# Designing a minibinder against a hemerythrin-like protein

The target is a hemerythrin-like domain-containing protein from Sinorhizobium.

Target sequence: MVGDLLFRRLCDRYPEHSRKLRELARLEASVGGLMEAVLERHRAEAEPTERVEALTHQLFDDLGDADWDAFLVRLRDVVVPFVERFERLHDESPAEDRSALRILRDHERALLRFLNAEIQREDGLRQIEVVLAELTEVRPTGRQG

Starting binder: MILLFFFVKAYFMINLEKKFNKILKENKDASKEEKTEKLIIETAKHFYSLGKVIKEEEEKEEQ

Folding the sequences together gives this model.
Amino acid sequence: MVGDLLFRRLCDRYPEHSRKLRELARLEASVGGLMEAVLERHRAEAEPTERVEALTHQLFDDLGDADWDAFLVRLRDVVVPFVERFERLHDESPAEDRSALRILRDHERALLRFLNAEIQREDGLRQIEVVLAELTEVRPTGRQG
Amino acid sequence: MILLFFFVKAYFMINLEKKFNKILKENKDASKEEKTEKLIIETAKHFYSLGKVIKEEEEKEEQ
């Protein structure tokens, strides 16, 4: 209930960002599918899915009444160190993981570029679309459209 | 539901940073290859879980 009210307020407040958020969601879902193959190669078990409602409540309290621009900056600050970390992870990876980790690196680079563009009030979606195209080429999913 | 994406992404990345730092500290004497494998697995776990949460929310919305 509380999380649902918060979500409705955010959607009402930022309707023009809905398309951008859908493209970002598509990107992260595609990367998640790619990482499933990595886990299978390493015979690793996935952790249980985090509960969305509990996460929403905690994160909303931490953000307070931050607007869209403040949220973009905060996410950028979280993403910045991972661009370099994923570059190293790719460079040092075994051959069987390198293609997947290249795309992981590219997606975080693209997300950083998207966030920087949006902070400058420019349309950042082009940055995301490039990586989505890479995911489609590397990972033929057999998706039904 | 889509606005929850940024909240969930930020949470997952903060947790991944903690896990990276922990792995690097606990395995300071391990080979680069051992550290890299542990980091790959942990990273894959986080992005798989994030993608699954997002997929489940899309399916819920379609109902």

Every structure and binding effect described here is computed rather than measured.

## The first helix and the target's acidic residues

The first mutant combines Leu4Phe and Phe5Tyr. Binder Leu4 rests on target Thr56, and binder Phe5 on target Leu24, Ala25 and Glu28. Introducing these changes raises predicted affinity. Phe4 keeps the threonine contact, while Tyr5 lies against target Leu21, Leu24 and Glu28 and hydrogen-bonds to the glutamate. Binder Lys9 also gains a hydrogen bond to target His107. Tyrosine plausibly suits a site offering both leucines and a carboxylate, though either change could be responsible. This mutant becomes the running best.

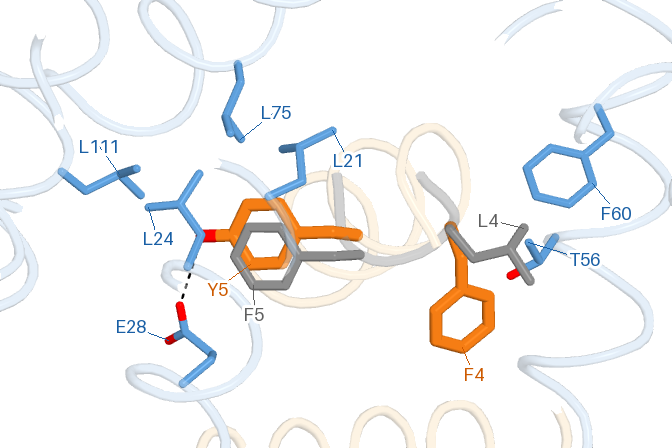
Phe5Tyr and Leu4Phe near target Leu21, Leu24, Glu28 and Thr56, with old side chains gray, new ones orange and target residues blue. Here and below, any dashes link polar atoms that lie close in one sampled model; the text goes by what most predictions agree on, which may be fewer bonds.

Next come Lys9Asn and Lys32His. Binder Lys9 forms salt bridges with target Glu28 and Glu108 besides its bond to His107; binder Lys32 pairs with target Glu92. Carrying both changes, the binder is greatly impaired in predicted binding. All three salt bridges disappear, the pose shifts, and binder Tyr5 loses its hydrogen bond. Short, neutral asparagine probably cannot replace a lysine spanning two carboxylates.

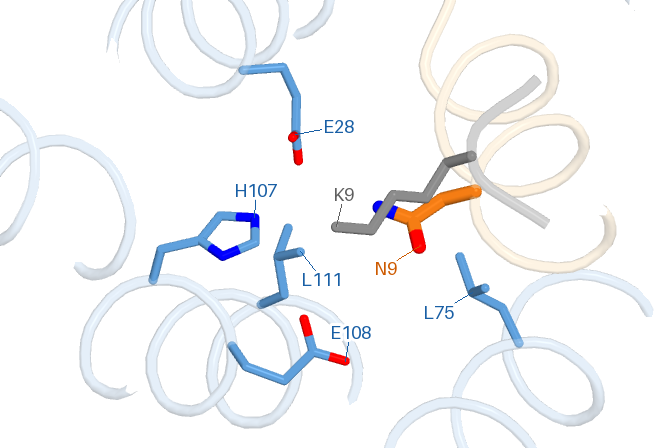
Lys9Asn among target Glu28, His107 and Glu108.

## Along the second helix

Leu39Lys, Lys52Leu and Lys60Ile are tested together. Binder Leu39 touches target Leu89, binder Lys52 has no steady partner, and binder Lys60 pairs with target Glu53. This mutant's modelled affinity is far lower than that of the running best. It cannot be placed reliably on the target, so contacts offer no explanation, although a charge replacing a packed leucine is a reasonable suspect.

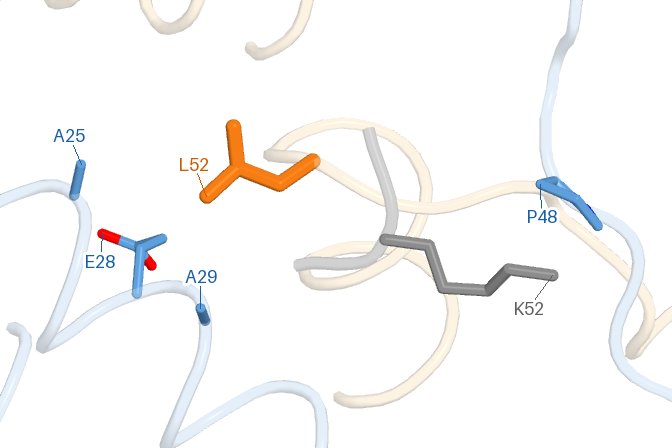
Lys52Leu, laid onto the earlier design's pose, near target Ala25, Glu28, Ala29 and Pro48.

The next mutant carries Glu37Thr, Ile41Tyr and Leu50Lys. Binder Glu37 hydrogen-bonds to target His42, which binder Ile41 also touches, and binder Leu50 lies against target Glu28. Predicted binding falls sharply. Thr37 loses contact, but Tyr41 takes over the bond to the histidine. Lys50 forms a salt bridge with target Glu28, while binder Tyr5 loses its bond to that residue. New polar contacts may simply be displacing existing ones.

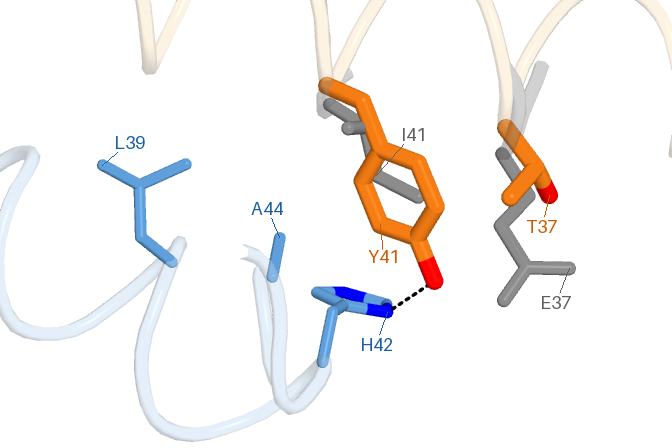
Ile41Tyr and Glu37Thr beside target Leu39, His42 and Ala44.

## Hydrophobic packing by both helices

Ile14Val and Leu16Val each remove one carbon. Binder Ile14 meets target Val78, and binder Leu16 meets target Phe82 and Phe86. Introducing the pair lowers computed affinity. Val14 has no steady contact, and Val16 reaches only Phe82. Valine appears too short here, and it is also a poorer helix former.

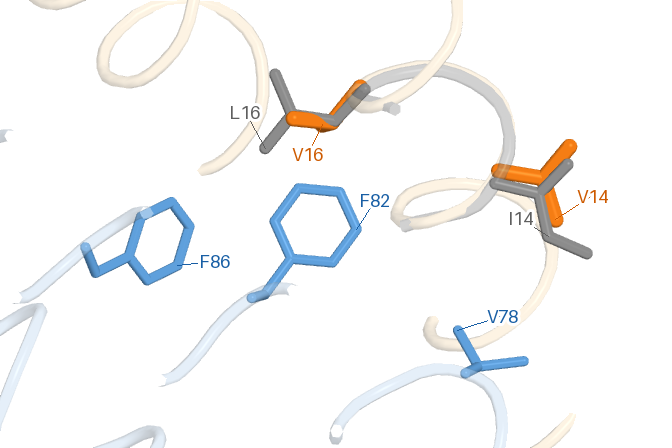
Leu16Val and Ile14Val facing target Val78, Phe82 and Phe86.

Val8Tyr is paired with Leu39Pro. Binder Val8 only grazes target Val52 and Thr56, while binder Leu39 rests on target Leu89. With these changes, the binder is expected to bind far more weakly. No dependable pose emerges. Proline lacks the backbone hydrogen that helical bonding needs and may disrupt the second helix, though the bulky tyrosine could also contribute.

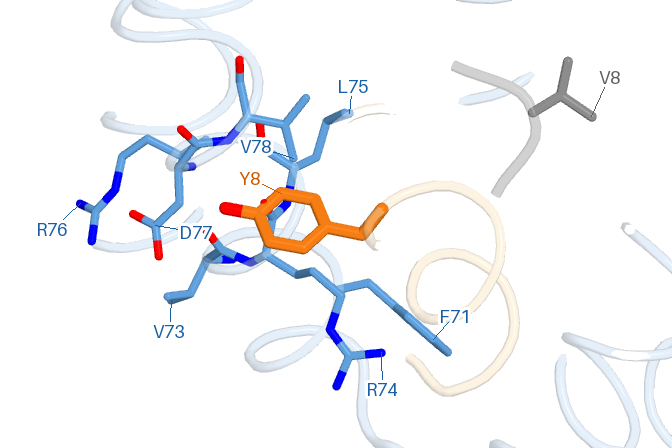
Val8Tyr, laid onto the earlier design's pose, near target Phe71, Arg74, Leu75 and Val78.

Lys9Asn returns, now with Phe7Val. Binder Phe7 nestles against target Leu59, Phe60 and Leu63, and binder Lys9 bridges target Glu28 and Glu108. The mutant's predicted affinity is lower than that of the running best. Val7 retains only Leu59, and Asn9 again makes no salt bridge. Two setbacks involving Lys9Asn suggest that the lysine matters, although neither isolates it.

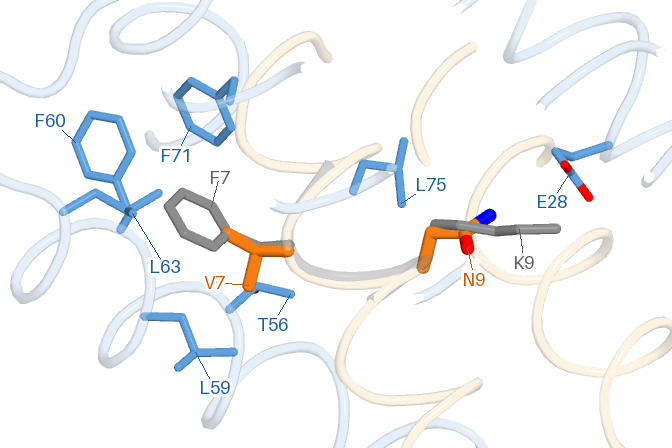
Lys9Asn and Phe7Val with target Glu28, Leu59, Phe60 and Leu63.

Tyr11Phe and Met13Tyr follow. Binder Tyr11 contacts target Val52 and Leu55; binder Met13 fits among target Val78, Phe82 and Phe86. Modelled binding goes down. Phe11 sits on target Leu55 and Leu59. Tyr13 gives up Phe86, touches more residues overall and hydrogen-bonds to target Glu108, whose salt bridge to binder Lys9 disappears. The new hydroxyl may compete with the lysine for that carboxylate.

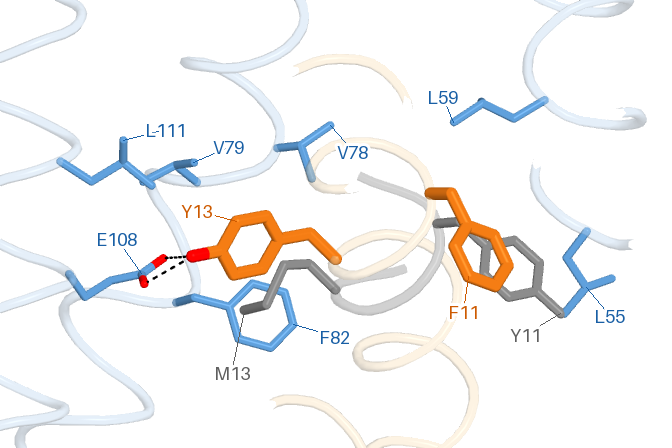
Met13Tyr and Tyr11Phe with target Leu55, Leu59, Val78, Phe82 and Glu108.

## The second helix around target Glu28 and Glu47

Leu50Met and Ile54Leu are conservative changes. Binder Leu50 and Ile54 both lie against target Glu28, and Ile54 also touches target Ala25. Introducing the two increases predicted affinity. Both new residues keep the same partners, and binder Tyr5 gains target Ala25, while a few contacts elsewhere lapse, including binder Lys32's salt bridge. The contacts do not readily explain the gain; a subtly better fit is possible. Both changes join the running best.

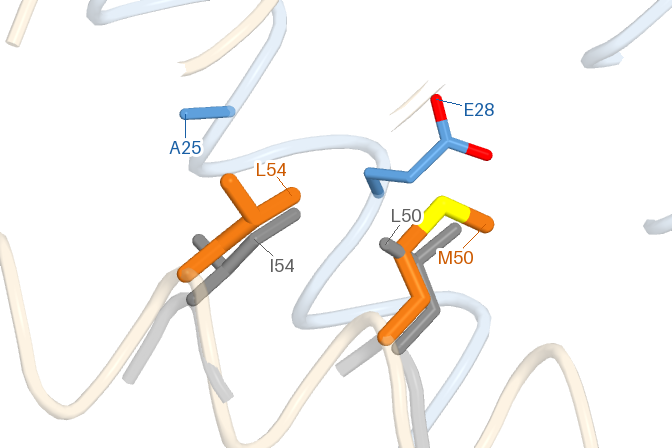
Ile54Leu and Leu50Met against target Ala25 and Glu28.

The next mutant combines Glu17Ala and Ser49Phe. Binder Glu17 touches target Phe82 and forms a salt bridge with target Arg85; binder Ser49 skims target Glu47 and Thr49. Carrying these changes, the binder is impaired in computed binding. Phe49 spreads over target Glu47, Pro48 and Thr49, but Ala17 keeps only Phe82. Covering a largely polar patch with a ring probably does not repay the lost charge pair.

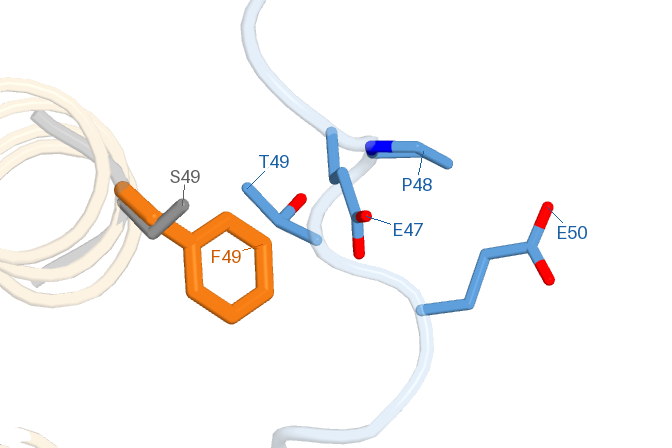
Ser49Phe over target Glu47, Pro48, Thr49 and Glu50.

## The surface from target Phe86 to His107

Leu16Val is tried with Phe47Val. Binder Leu16 and Phe47 both touch target Phe86, and Phe47 also meets target Leu104 and His107. Predicted affinity is much lower than for the running best. Val16 again holds only target Phe82, and Val47 contacts target Val31, Met35 and Leu104. Neither reaches Phe86, which binder Met13 loses too. Uncovering this aromatic residue is a likely cost.

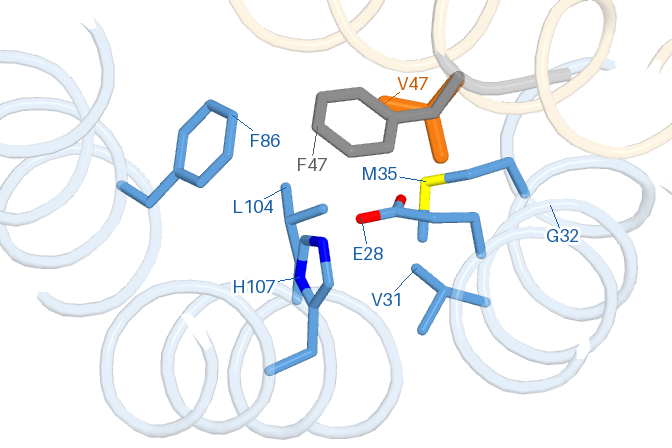
Phe47Val among target Val31, Met35, Phe86, Leu104 and His107.

Thr36Asn, Phe47Trp and Glu56Gln come next. Binder Thr36 rests on target Glu92, binder Phe47 occupies the site just described, and binder Glu56 brushes target Val52. Expected binding drops. Asn36 hydrogen-bonds to the backbone of Glu92, and Gln56 remains peripheral. Trp47 keeps the old partners, adds target Val31, Gly32 and Met35, and bonds to target Glu28. However, binder Lys9 loses target Leu111 and binder Met13 loses target Phe86, so the larger ring may crowd its neighbors.

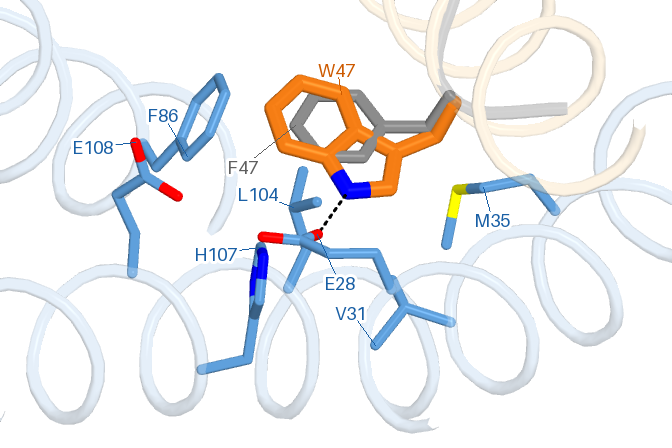
Phe47Trp with target Glu28, Val31, Met35, Phe86, Leu104 and His107.

Another mutant carries Phe12Glu, Met13Leu and Ile40Leu. Binder Phe12 has no steady target partner, Met13 lies among target Val78, Phe82 and Phe86, and binder Ile40 meets target Leu89, Ser93 and Leu101. Introducing all three reduces modelled affinity. Glu12 gains a salt bridge with target Arg51, and Leu40 trades Ser93 for target Val38, His42 and Asp97. Leu13, like the earlier tyrosine, misses Phe86. That loss may contribute, as may new repulsion between binder Glu42 and target Glu47.

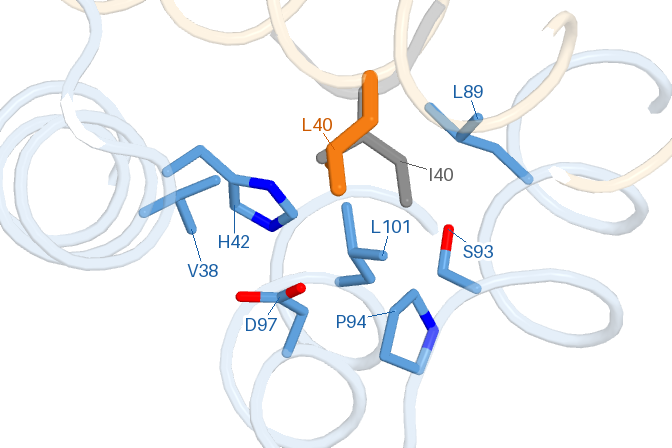
Ile40Leu among target Val38, His42, Leu89, Asp97 and Leu101.

Ile40Val and Ala44Ile shrink one side chain and enlarge another. Binder Ile40 lies by target Leu89 and Leu101, and binder Ala44 sits against target Met35, Val38 and Leu39. So changed, the binder is predicted to bind less well. Val40 keeps both leucines, and Ile44 finds no new partners, while binder Phe6, Lys9 and Met13 each lose a contact. Extra bulk at position 44 may wedge the surfaces apart.

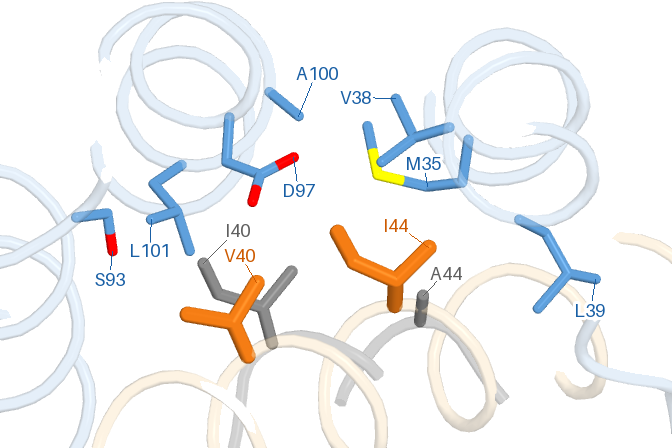
Ile40Val and Ala44Ile beside target Met35, Val38, Leu39 and Leu101.

## The binder's N-terminus and first helix

Met1Arg is combined with Glu37Asp. Binder Met1 touches target Phe7, and binder Glu37 hydrogen-bonds to target His42. Computed affinity is about the same as that of the running best. Arg1 forms a salt bridge with target Asp4, while the shorter Asp37 hardly reaches the histidine. The effects may cancel, or both may be small. Neither change is kept.

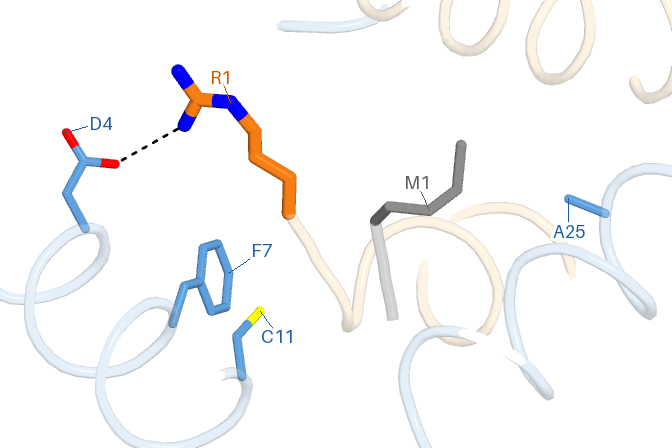
Met1Arg near target Asp4, Phe7 and Cys11.

Ala10Ile, Phe20Trp and Lys52Gln are made together. Binder Ala10 makes faint contact with target Leu75 and Val78, binder Phe20 lies on target Phe82 and Arg85, and binder Lys52 grazes target Thr49. Predicted binding goes up. Ile10 settles against target Arg74 and Leu75, Trp20 covers target Arg85, Phe86 and Leu89, and Gln52 stays marginal. The larger side chains plausibly fill spare room, although their contributions cannot be separated. All three pass into the running best.

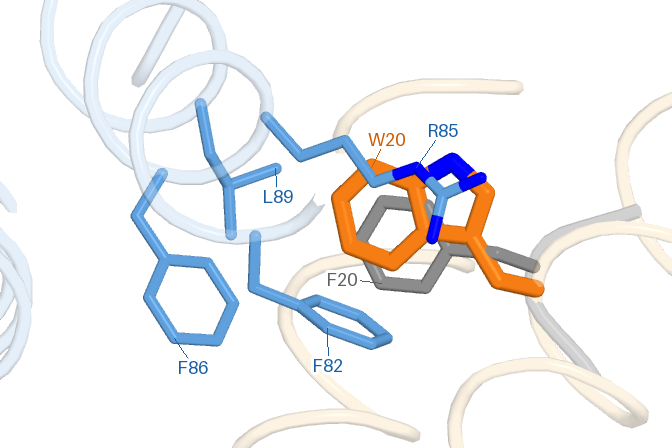
Phe20Trp with target Phe82, Arg85, Phe86 and Leu89.

Phe6Val and Tyr48Leu replace two aromatic rings. Binder Phe6 is surrounded by target Leu21, Trp68, Phe71, Leu72 and Leu75; binder Tyr48 touches target Glu36, Leu39 and Ala46. Introducing both leaves predicted affinity essentially unchanged. Val6 retains only Leu21, and Leu48 only Glu36. The contacts do not explain why so much lost packing is tolerated. The running best stays as it is.

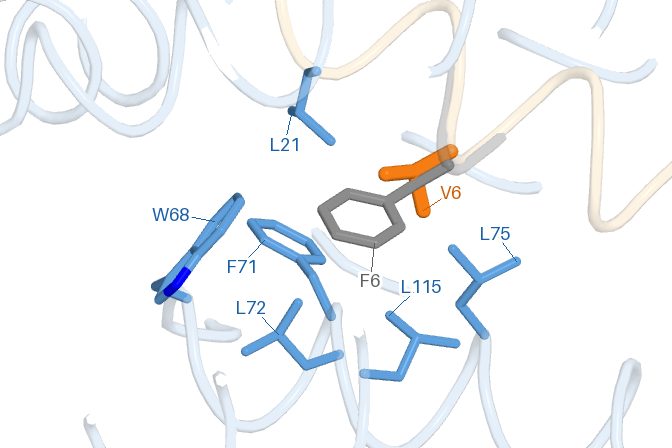
Phe6Val facing target Leu21, Trp68, Phe71, Leu72 and Leu75.

## What the target asks of a binder

The best design overall carries Leu4Phe, Phe5Tyr, Ala10Ile, Phe20Trp, Leu50Met, Lys52Gln and Ile54Leu. It is predicted to bind far better than the starting binder, with a confidently modelled interface.

Final binder: MILFYFFVKIYFMINLEKKWNKILKENKDASKEEKTEKLIIETAKHFYSMGQVLKEEEEKEEQ

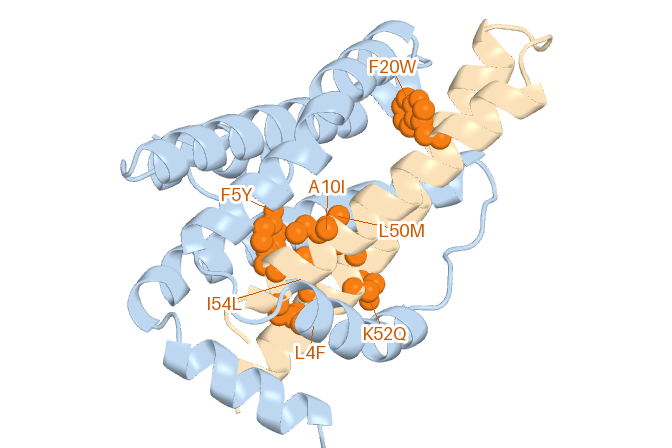
The final complex, with the target pale blue, the binder pale orange and side chains that differ from the start as orange spheres.

Because every mutant combines changes, preferences at single positions are inferences. The predictions favor hydrophobic coverage of target Phe82, Phe86 and Leu89, supplied by binder Met13, Leu16, Trp20 and Phe47. Binder Phe7 and Ile10 extend the packing, while positions 40 and 44 seem best left as isoleucine and a small alanine.

Among polar contacts, they favor binder Lys9 between target Glu28 and Glu108, Tyr5 bonded to Glu28, and Glu17 paired with target Arg85. Binder positions 50 and 54 fare well with uncharged methionine and leucine beside Glu28. Positions 1, 6, 37 and 48 appear more forgiving.

The predictions disfavor shortening binder residues 9 or 16, replacing Leu39 with lysine or proline, enlarging residues that already fit, and adding polar groups that compete for glutamates already engaged. A new contact seems most useful when it leaves the central ones intact.